# Fitting a Nanobody to a Knr4/Smi1-like Domain

A helix that exposes both hydrocarbon and polar side chains, with acidic loops beside it, poses a mixed chemical problem. Nonpolar surface gains from being buried, whereas amides and carboxylates give up their water readily only when offered other partners. The target here, a Knr4/Smi1-like domain-containing protein from Gammaproteobacteria, presented such a site to a 117-residue nanobody.

Target sequence: MEEFEIKIPSDIQIADAQKKLGFRFPKEYVAFIKSGYDLGDAPLEALEIVDPPSYADIYEALESARKFYDLPAELLPICEDSSDYYCINDKGEVVFWSHNGITDEKWENVAIWRNHIVLEAGE

Starting nanobody sequence: QLQLVESGGGLVQAGGSLRLSCTASGSAEIMGWFRQGPGKEREFVASIDVPKGTTYYVDSVKGRFTISRDNAKNTLYLQMNSLKSEDTAVYYCAAAVRLGGGLRAHWGKGTRVTVSS

A model of the two together, with the target as the first chain:
């Protein structure tokens, strides 16, 4: 695997990913992707839209989450935390899916979630 | 390192207003406010993306709180109007600065806000 794989997908690749995943991406998630999935020092794994596939591949993560953790079809995982997922829902909100179900944590959009994660990582 | 000092906390009656300030020792790419109420976990209140000035708020404060920044003074503000008892908390300023390749967050020590009925 190459050390310097493509970090930021093109607009064409983002459009293709939406089609393949069956999700319409909120603009805040597109901005997160275009930032290079920037989570600062947070010890979290953003799920990437990459070609060729990687271990942080959003497609493999979605398939795994649905098969092994019963992730609801309406949730798109965007970031992994030890086999749990931050996901976007059909309203563009971020929720946290534990392997036992959705928790009480919710953020209005990806931008709020990302800023929360980045700022909180410094404690 | 970036230093953040909050001020402006105090005792205020419900329905009142208070303005918090956070003076930073340098510039940041993201700045924000968090709060921790009695017996509760720390929660996000508001943030500003410094280059563009885009602001974000948790639902419970929308329309009542306004985050803003004075670029010349490296000072972040939180204008809090129509205060409610549930706004009682220690309010923390936080900021993220790009150092090398990563964003690193820094936190102030907090300023206490008490809303009495």
């Amino acid at each position: 695997m190459e050390e310097f794989e493509i970090k930021i997908p093109s607009d064409i690749q983002i459009a293709d990913a939406q089609k393949k995943l069956g999700f319409r991406f909120p603009k805040e998630y597109v901005a997160f992707i275009k930032s290079g999935y920037d989570l600062g020092d947070a010890p979290l794994e953003a799920l990437e839209i990459v070609d060729p596939p990687s271990y942080a591949d959003i497609y493999e993560a979605l398939e795994s989450a649905r098969k092994f953790y019963d992730l609801p079809a309406e949730l798109l995982p965007i970031c992994e935390d030890s086999s749990d997922y931050y996901c976007i829902n059909d309203k563009g909100e971020v929720v946290f899916w534990s392997h036992n179900g959705i928790t009480d944590e919710k953020w209005e959009n990806v931008a709020i979630w990302r800023n929360h994660i980045v700022l909180e990582a410094g404690e | 390192q970036l230093q953040l000092v909050e001020s402006g906390g105090g005792l205020v009656q419900a329905g009142g207003s208070l303005r918090l300030s956070c003076t930073a020792s340098g510039s940041a790419e993201i700045m924000g406010w968090f709060r921790q109420g009695p017996g509760k976990e720390r929660e996000f209140v508001a943030s500003i993306d410094v280059p563009k000035g885009t602001t974000y708020y948790v639902d419970s404060v929308k329309g009542r709180f306004t985050i803003s920044r004075d670029n010349a003074k490296n000072t972040l503000y939180l204008q809090m109007n129509s205060l409610k008892s549930e706004d009682t908390a220690v309010y923390y300023c936080a900021a993220a600065v790009r150092l090398g390749g990563g964003l690193r967050a820094h936190w102030g020590k907090g300023t206490r806000v008490t809303v009495s009925s």

Residues were numbered sequentially along each chain, without an antibody numbering scheme. On the target, the helix ran from Ala111 to Glu120 and led into a tail ending in Gly122 and Glu123, while a separate loop carried Asp38, Gly40 and Asp41.

Every structure and outcome below reflects a computed view of the interface, and none was measured in a laboratory. Each round compared one mutation with the parent sequence, meaning the best design up to that point, and only improvements were carried forward.

## The face of the helix

In round 1, the I30T variant was predicted to bind more weakly than the parent sequence. Binder Ile30, at the end of CDR1, had rested against Asn115 and Leu119 of the target helix. With threonine, the complex could not be placed reliably, so the cause could only be inferred: a shorter, more polar side chain probably covered that surface less well.

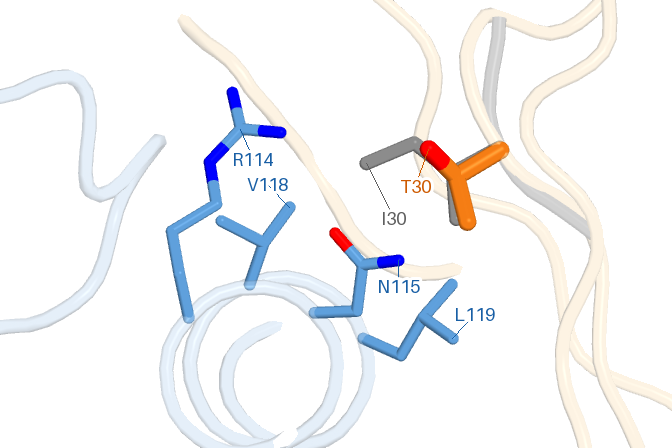
I30T laid onto the parent's pose near target Arg114, Asn115, Val118 and Leu119, with the old side chain gray, the new one orange and target residues blue. Only one of the repeated predictions is pictured each time, with dashes for its possible hydrogen bonds; the discussion ignores those that don't recur across predictions.

In round 2, A96S yielded a binder expected to grip the target less firmly. Binder Ala96, early in CDR3, had only grazed target Val118 and Leu119, and the serine variant had no dependable binding geometry. A hydroxyl may have been poorly accommodated beside these nonpolar side chains.

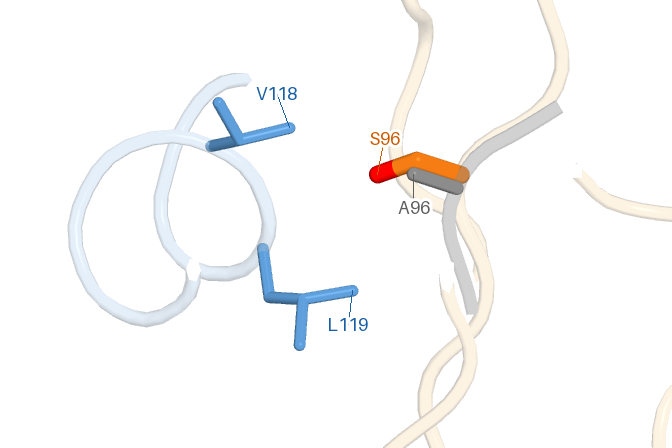
A96S beside target Val118 and Leu119.

Round 3 introduced Y56M, which made predicted binding worse. The ring of binder Tyr56, just beyond CDR2, had lain against target Ala111 and Ile112 at the start of the helix. Methionine left the binding mode uncertain, suggesting that a flexible chain, although hydrophobic, was a poor substitute for a flat, rigid ring.

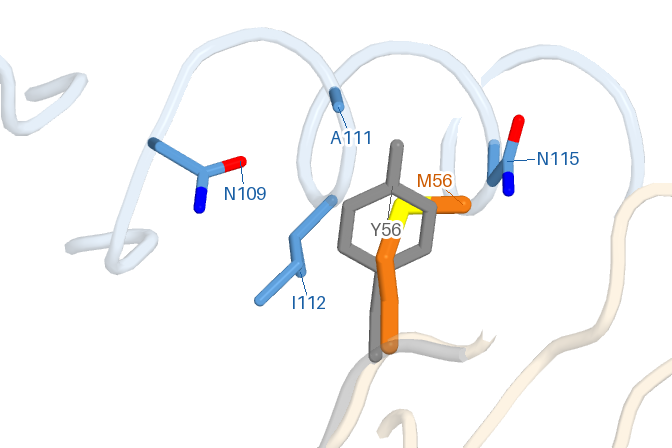
Y56M with target Asn109, Ala111, Ile112 and Asn115.

## CDR3 between the acidic loop and the helix

The G102R form, in round 4, was modelled to grip the target more tightly. Binder Gly102 in CDR3 had made no lasting contact, whereas arginine reached target Asp41 and formed a salt bridge. A long, positive side chain plausibly suited this acidic loop, and G102R entered the parent sequence.

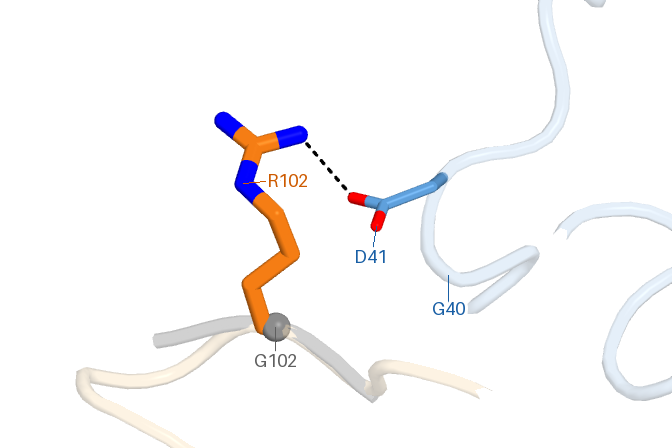
G102R near target Gly40 and Asp41.

In round 5, the A96R variant was predicted to bind far more weakly than the new parent sequence. The light contact of binder Ala96 with target Val118 and Leu119 gave way to a complex with no trustworthy arrangement. Together with the serine result, this suggested a confined, nonpolar spot that tolerated polarity poorly and charged bulk still less.

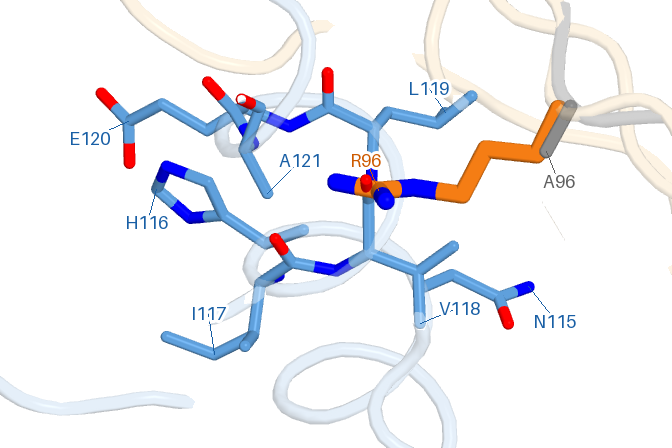
A96R laid onto the parent's pose, with target Asn115 through Ala121.

In round 6, R98K yielded a binder computed to hold the target more firmly, and the mutation was kept. Binder Arg98 in CDR3 had formed a salt bridge with target Asp38 but also lay near the positive charge of target Arg114. Lysine preserved the bridge without that close approach. Relief of repulsion was the likely benefit, apparently outweighing a lost contact between binder Ile30 and target Val118.

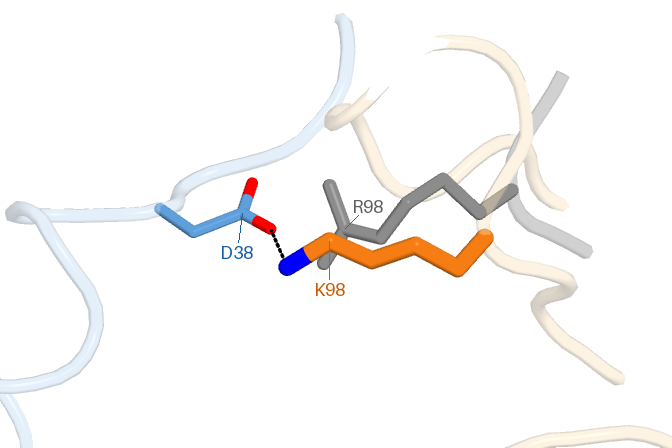
R98K beside target Asp38.

## The two ends of the helix

Round 7 introduced Y56F, which left predicted binding about the same, so tyrosine stayed. Phenylalanine lay against target Ala111 and Ile112 just as binder Tyr56 had. Read alongside the methionine result, this implied that the aromatic ring mattered and its hydroxyl added little.

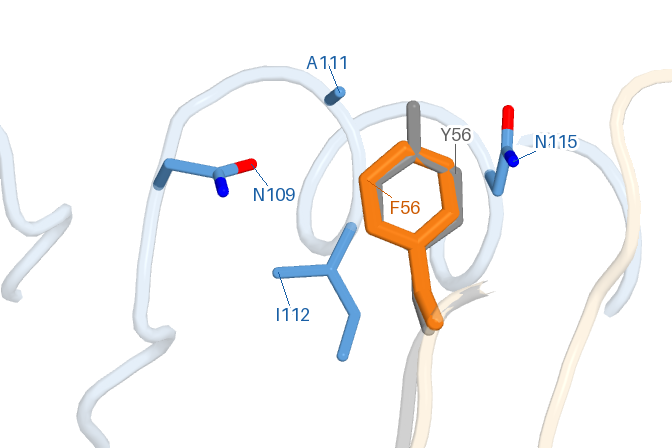
Y56F with target Asn109, Ala111, Ile112 and Asn115.

The A94S form, in round 8, was predicted to grip more tightly and became the parent sequence. Binder Ala94, at the base of CDR3, had touched target Leu119. Serine kept that contact and added a hydrogen bond to the Leu119 backbone, a plausible gain because carbonyls at the end of a helix often lack partners.

Neighbouring changes may also have contributed. Binder Leu103 gained a hydrogen bond from its backbone to target Asp38, binder Ala105 paired backbone to backbone with target Glu123, and binder Trp107 met target Glu120. Binder Arg42 lost its packing and salt bridge with target Glu123, while binder Asp59 no longer sat near the like charge of target Glu108.

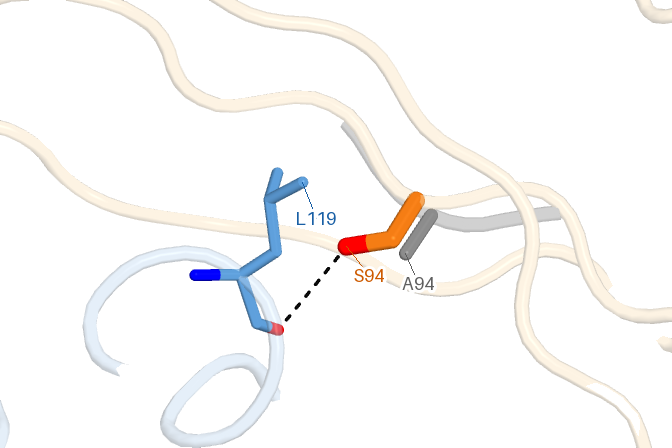
A94S beside target Leu119.

In round 9, the S94W variant was expected to show far weaker binding. Binder Ser94 had both touched and hydrogen-bonded to target Leu119, but with tryptophan no convincing complex emerged. The large indole probably could not fit where the two proteins approached so closely.

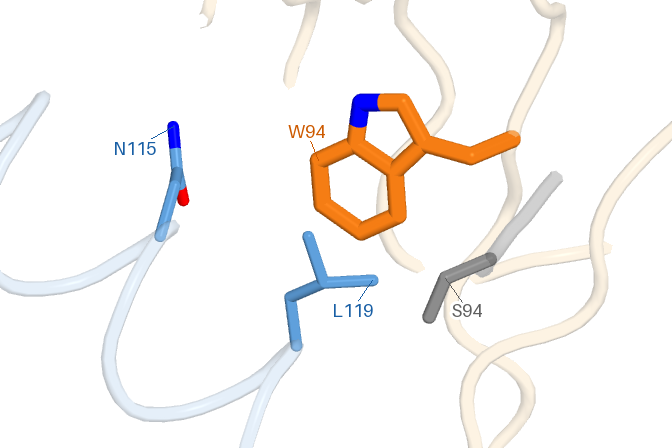
S94W with target Asn115 and Leu119.

## The acidic loop, mid-helix and tail

In round 10, R102H yielded a binder modelled to grip about as firmly as the parent sequence, and arginine was retained. By this stage binder Arg102 only brushed target Asp38 and Gly40, without its earlier salt bridge. Histidine settled against target Gly40 and hydrogen-bonded to Asp41. The position therefore seemed to accept different polar side chains, without depending on one particular ion pair.

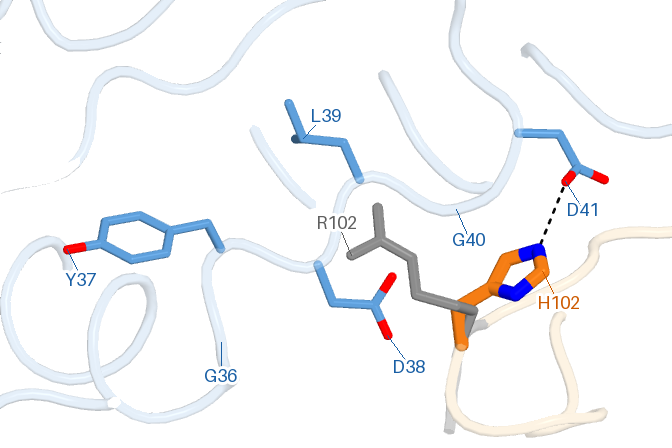
R102H beside target Gly36 through Asp41.

Round 11 introduced I30E, which made computed binding far worse. Binder Ile30 had covered target Asn115 and Leu119, and the glutamate variant could not be positioned with any certainty. Burying a carboxylate against leucine, with no compensating charge, would be costly, which could explain why it fared even worse than threonine had.

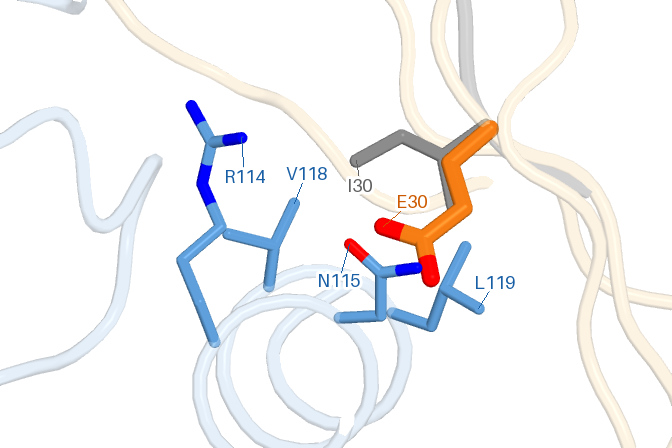
I30E laid onto the parent's pose near target Arg114, Asn115, Val118 and Leu119.

The A105S form, in round 12, was predicted to grip about as tightly as the parent sequence and was not adopted. Binder Ala105, late in CDR3, had touched target Leu119 and shared a backbone hydrogen bond with Glu123. Serine still touched Leu119 but bonded instead to the backbones of target Val118 and Gly122, while binder Arg102 gained contact with target Gly40. The exchange of polar contacts apparently brought no net benefit.

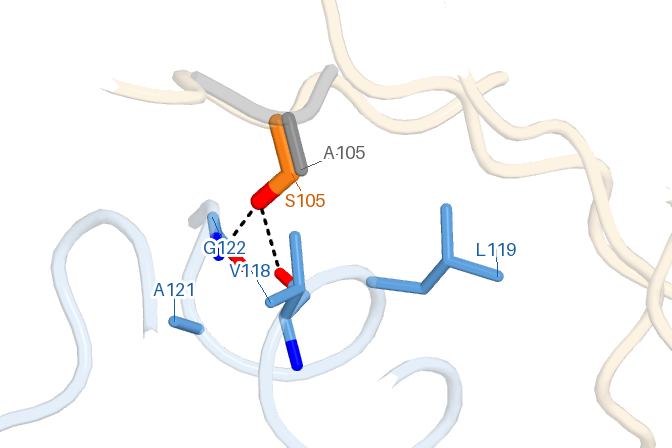
A105S with target Val118, Leu119, Ala121 and Gly122.

In round 13, the L103K variant was expected to bind far more weakly. Binder Leu103 in CDR3 had nestled against target Asp38 and Val118. Lysine kept the backbone hydrogen bond to Asp38 but lost that packing and brought a positive charge near target Arg114, probably a double penalty.

Further away, binder Phe34 parted from target His116, binder Phe44 from target Ile112, and binder Ser47 from target Asn115. New contacts of binder Ile30 with target Val118, and of binder Trp107 with the target Leu119 backbone, evidently did not make up for these framework losses.

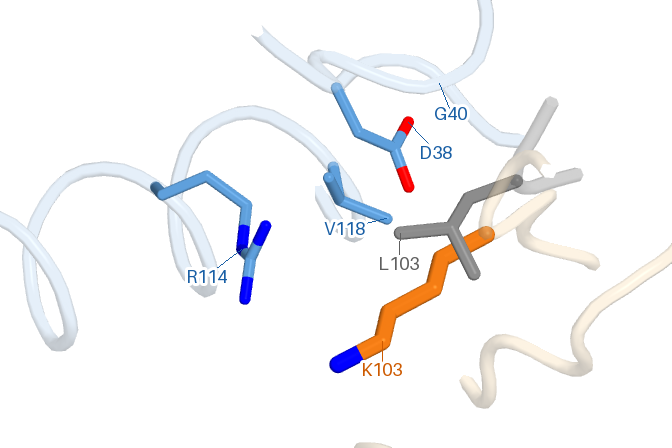
L103K with target Asp38, Gly40, Arg114 and Val118.

## Around target Asn115

In round 14, D49T yielded a binder predicted to grip far less firmly. Binder Asp49 in CDR2 had hydrogen-bonded to target Asn115, and threonine gave no reliable placement on the target. A carboxylate is a good acceptor for an amide, and the hydroxyl of a branched threonine may have lacked the reach or orientation to replace it.

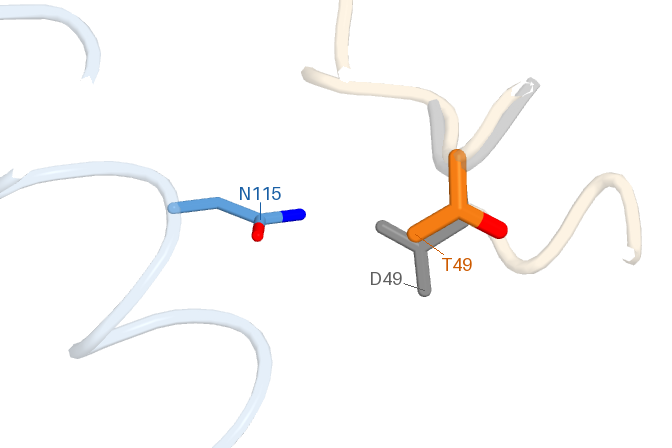
D49T laid onto the parent's pose beside target Asn115.

Round 15 introduced S47G, which made modelled binding far worse. Binder Ser47, just before CDR2, had also hydrogen-bonded to target Asn115, whereas glycine made no persistent contact. The bond from binder Asp49 to Asn115 vanished too, along with the framework packing on target Ile112 and His116, although binder Ile30 and Trp107 gained the same contacts as in round 13. Ser47 and Asp49 thus appeared to hold the asparagine cooperatively.

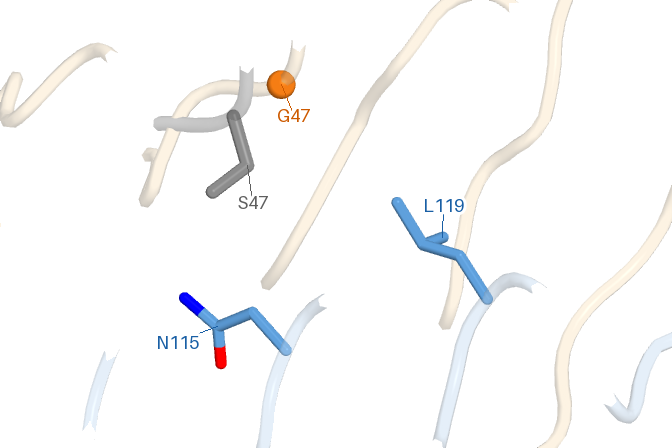
S47G with target Asn115 and Leu119.

## Target Leu119 and the interface rim

The S94R form, in round 16, was computed to grip less tightly. Like binder Ser94, arginine touched target Leu119 and bonded to its backbone, and it also bonded to the backbone of target Ala121. Binder Ile30, Thr54 and Tyr56 gained contacts with the target's Val118, Ile112 and Trp107, respectively. However, binder Phe34, Phe44 and Ser47 lost their hold on target His116, Ile112 and Asn115, suggesting that the long side chain fitted only by shifting the nanobody.

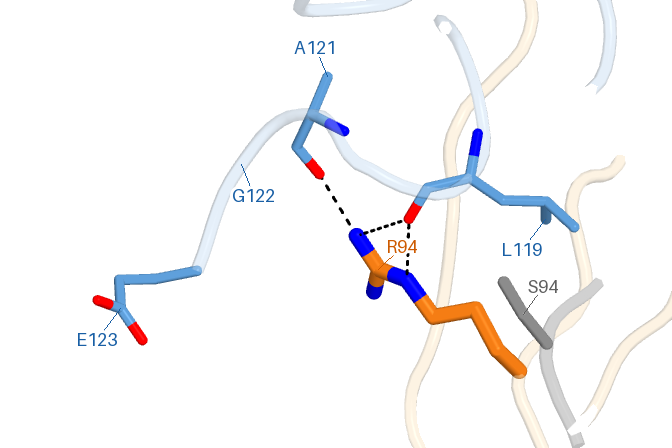
S94R with target Leu119, Ala121, Gly122 and Glu123.

In round 17, the R104K variant was predicted to bind on par with the parent sequence, which stayed unchanged. Binder Arg104 in CDR3 had formed a salt bridge with target Asp41, a residue that lysine scarcely reached. That bridge presumably contributed little, as is common for ion pairs exposed to water.

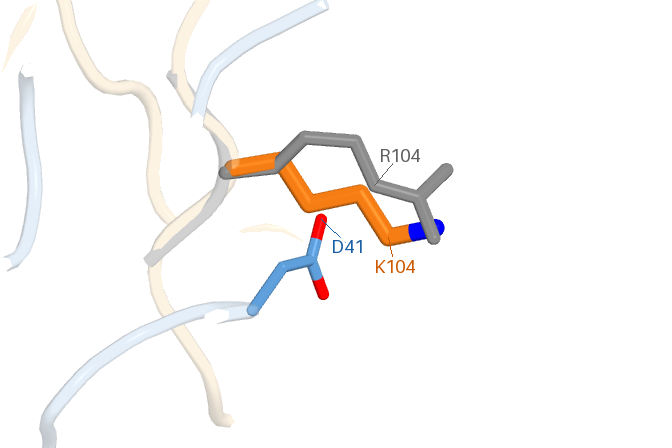
R104K beside target Asp41.

In round 18, I30A yielded a binder expected to grip far less firmly. Alanine still touched target Asn115 and Leu119, as binder Ile30 had, and binder Ala105 gained contact with target Val118. Yet the framework packing on target Ile112 and His116 was lost, as was the bond from binder Ser47 to Asn115. With threonine and glutamate also disfavored, isoleucine's nonpolar bulk seemed necessary to seat the helix.

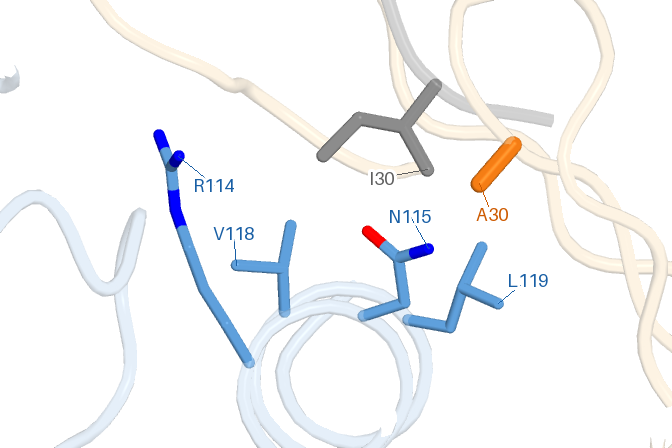
I30A with target Arg114, Asn115, Val118 and Leu119.

Round 19 introduced S94L, which made predicted binding far worse. Leucine still lay against target Leu119 but could not supply the hydrogen bond of binder Ser94. Binder Phe34, Phe44 and Ser47 lost the same contacts as with arginine, while binder Tyr56 gained a bond to the backbone of target Lys106. Every large residue tried at position 94 was disfavored, probably through crowding, and arginine may have suffered least because it could still bond to the target backbone.

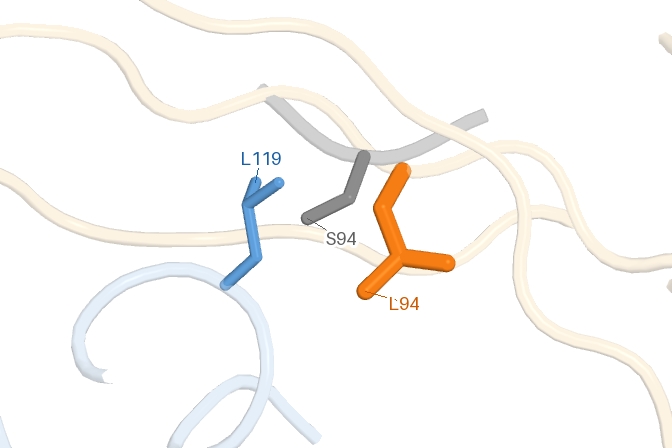
S94L beside target Leu119.

## The whole interface

The best design of the series carried G102R, R98K and A94S. Its predicted binding was far better than that of the starting nanobody, and its interface was modelled with confidence.

Final sequence: QLQLVESGGGLVQAGGSLRLSCTASGSAEIMGWFRQGPGKEREFVASIDVPKGTTYYVDSVKGRFTISRDNAKNTLYLQMNSLKSEDTAVYYCSAAVKLGGRLRAHWGKGTRVTVSS

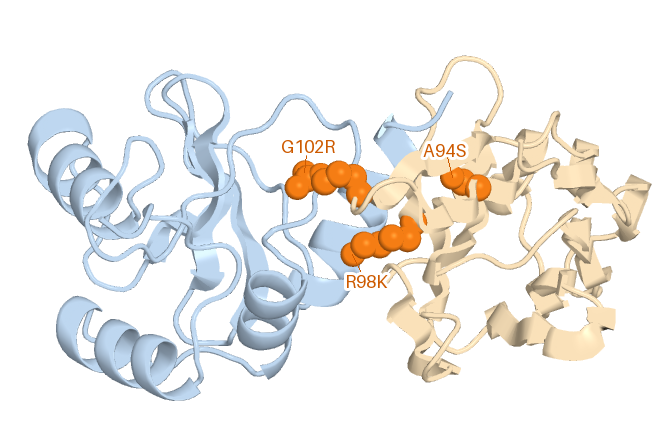
The whole final complex, with the target pale blue, the binder pale orange and the side chains that differ from the start as orange spheres.

Along the target helix, the predictions favored closely fitted nonpolar cover: binder Ile30 over Asn115 and Leu119, binder Leu103 against Val118, and an aromatic ring at binder position 56 over Ala111 and Ile112. Binder Phe34, Phe44 and Trp107 extended this surface, and binder Lys62 paired with target Glu108, although these positions were never mutated. Within the packing, the predictions favored short polar partners, with binder Ser47 and Asp49 holding target Asn115 and binder Ser94 bonding to the backbone of target Leu119.

Facing the acidic loop, the preferred binder residues were lysine at 98, which reached target Asp38 while avoiding Arg114, and arginine or histidine at 102. Position 104 accepted arginine or lysine, and position 105 alanine or serine. The changes to avoid in the binder, according to the predictions, were bulk at 94, polarity or charged bulk at 96, a smaller or more polar residue at 30, loss of the ring at 56, removal of either hydrogen-bonding partner of target Asn115, and a positive charge at 103, beside target Arg114.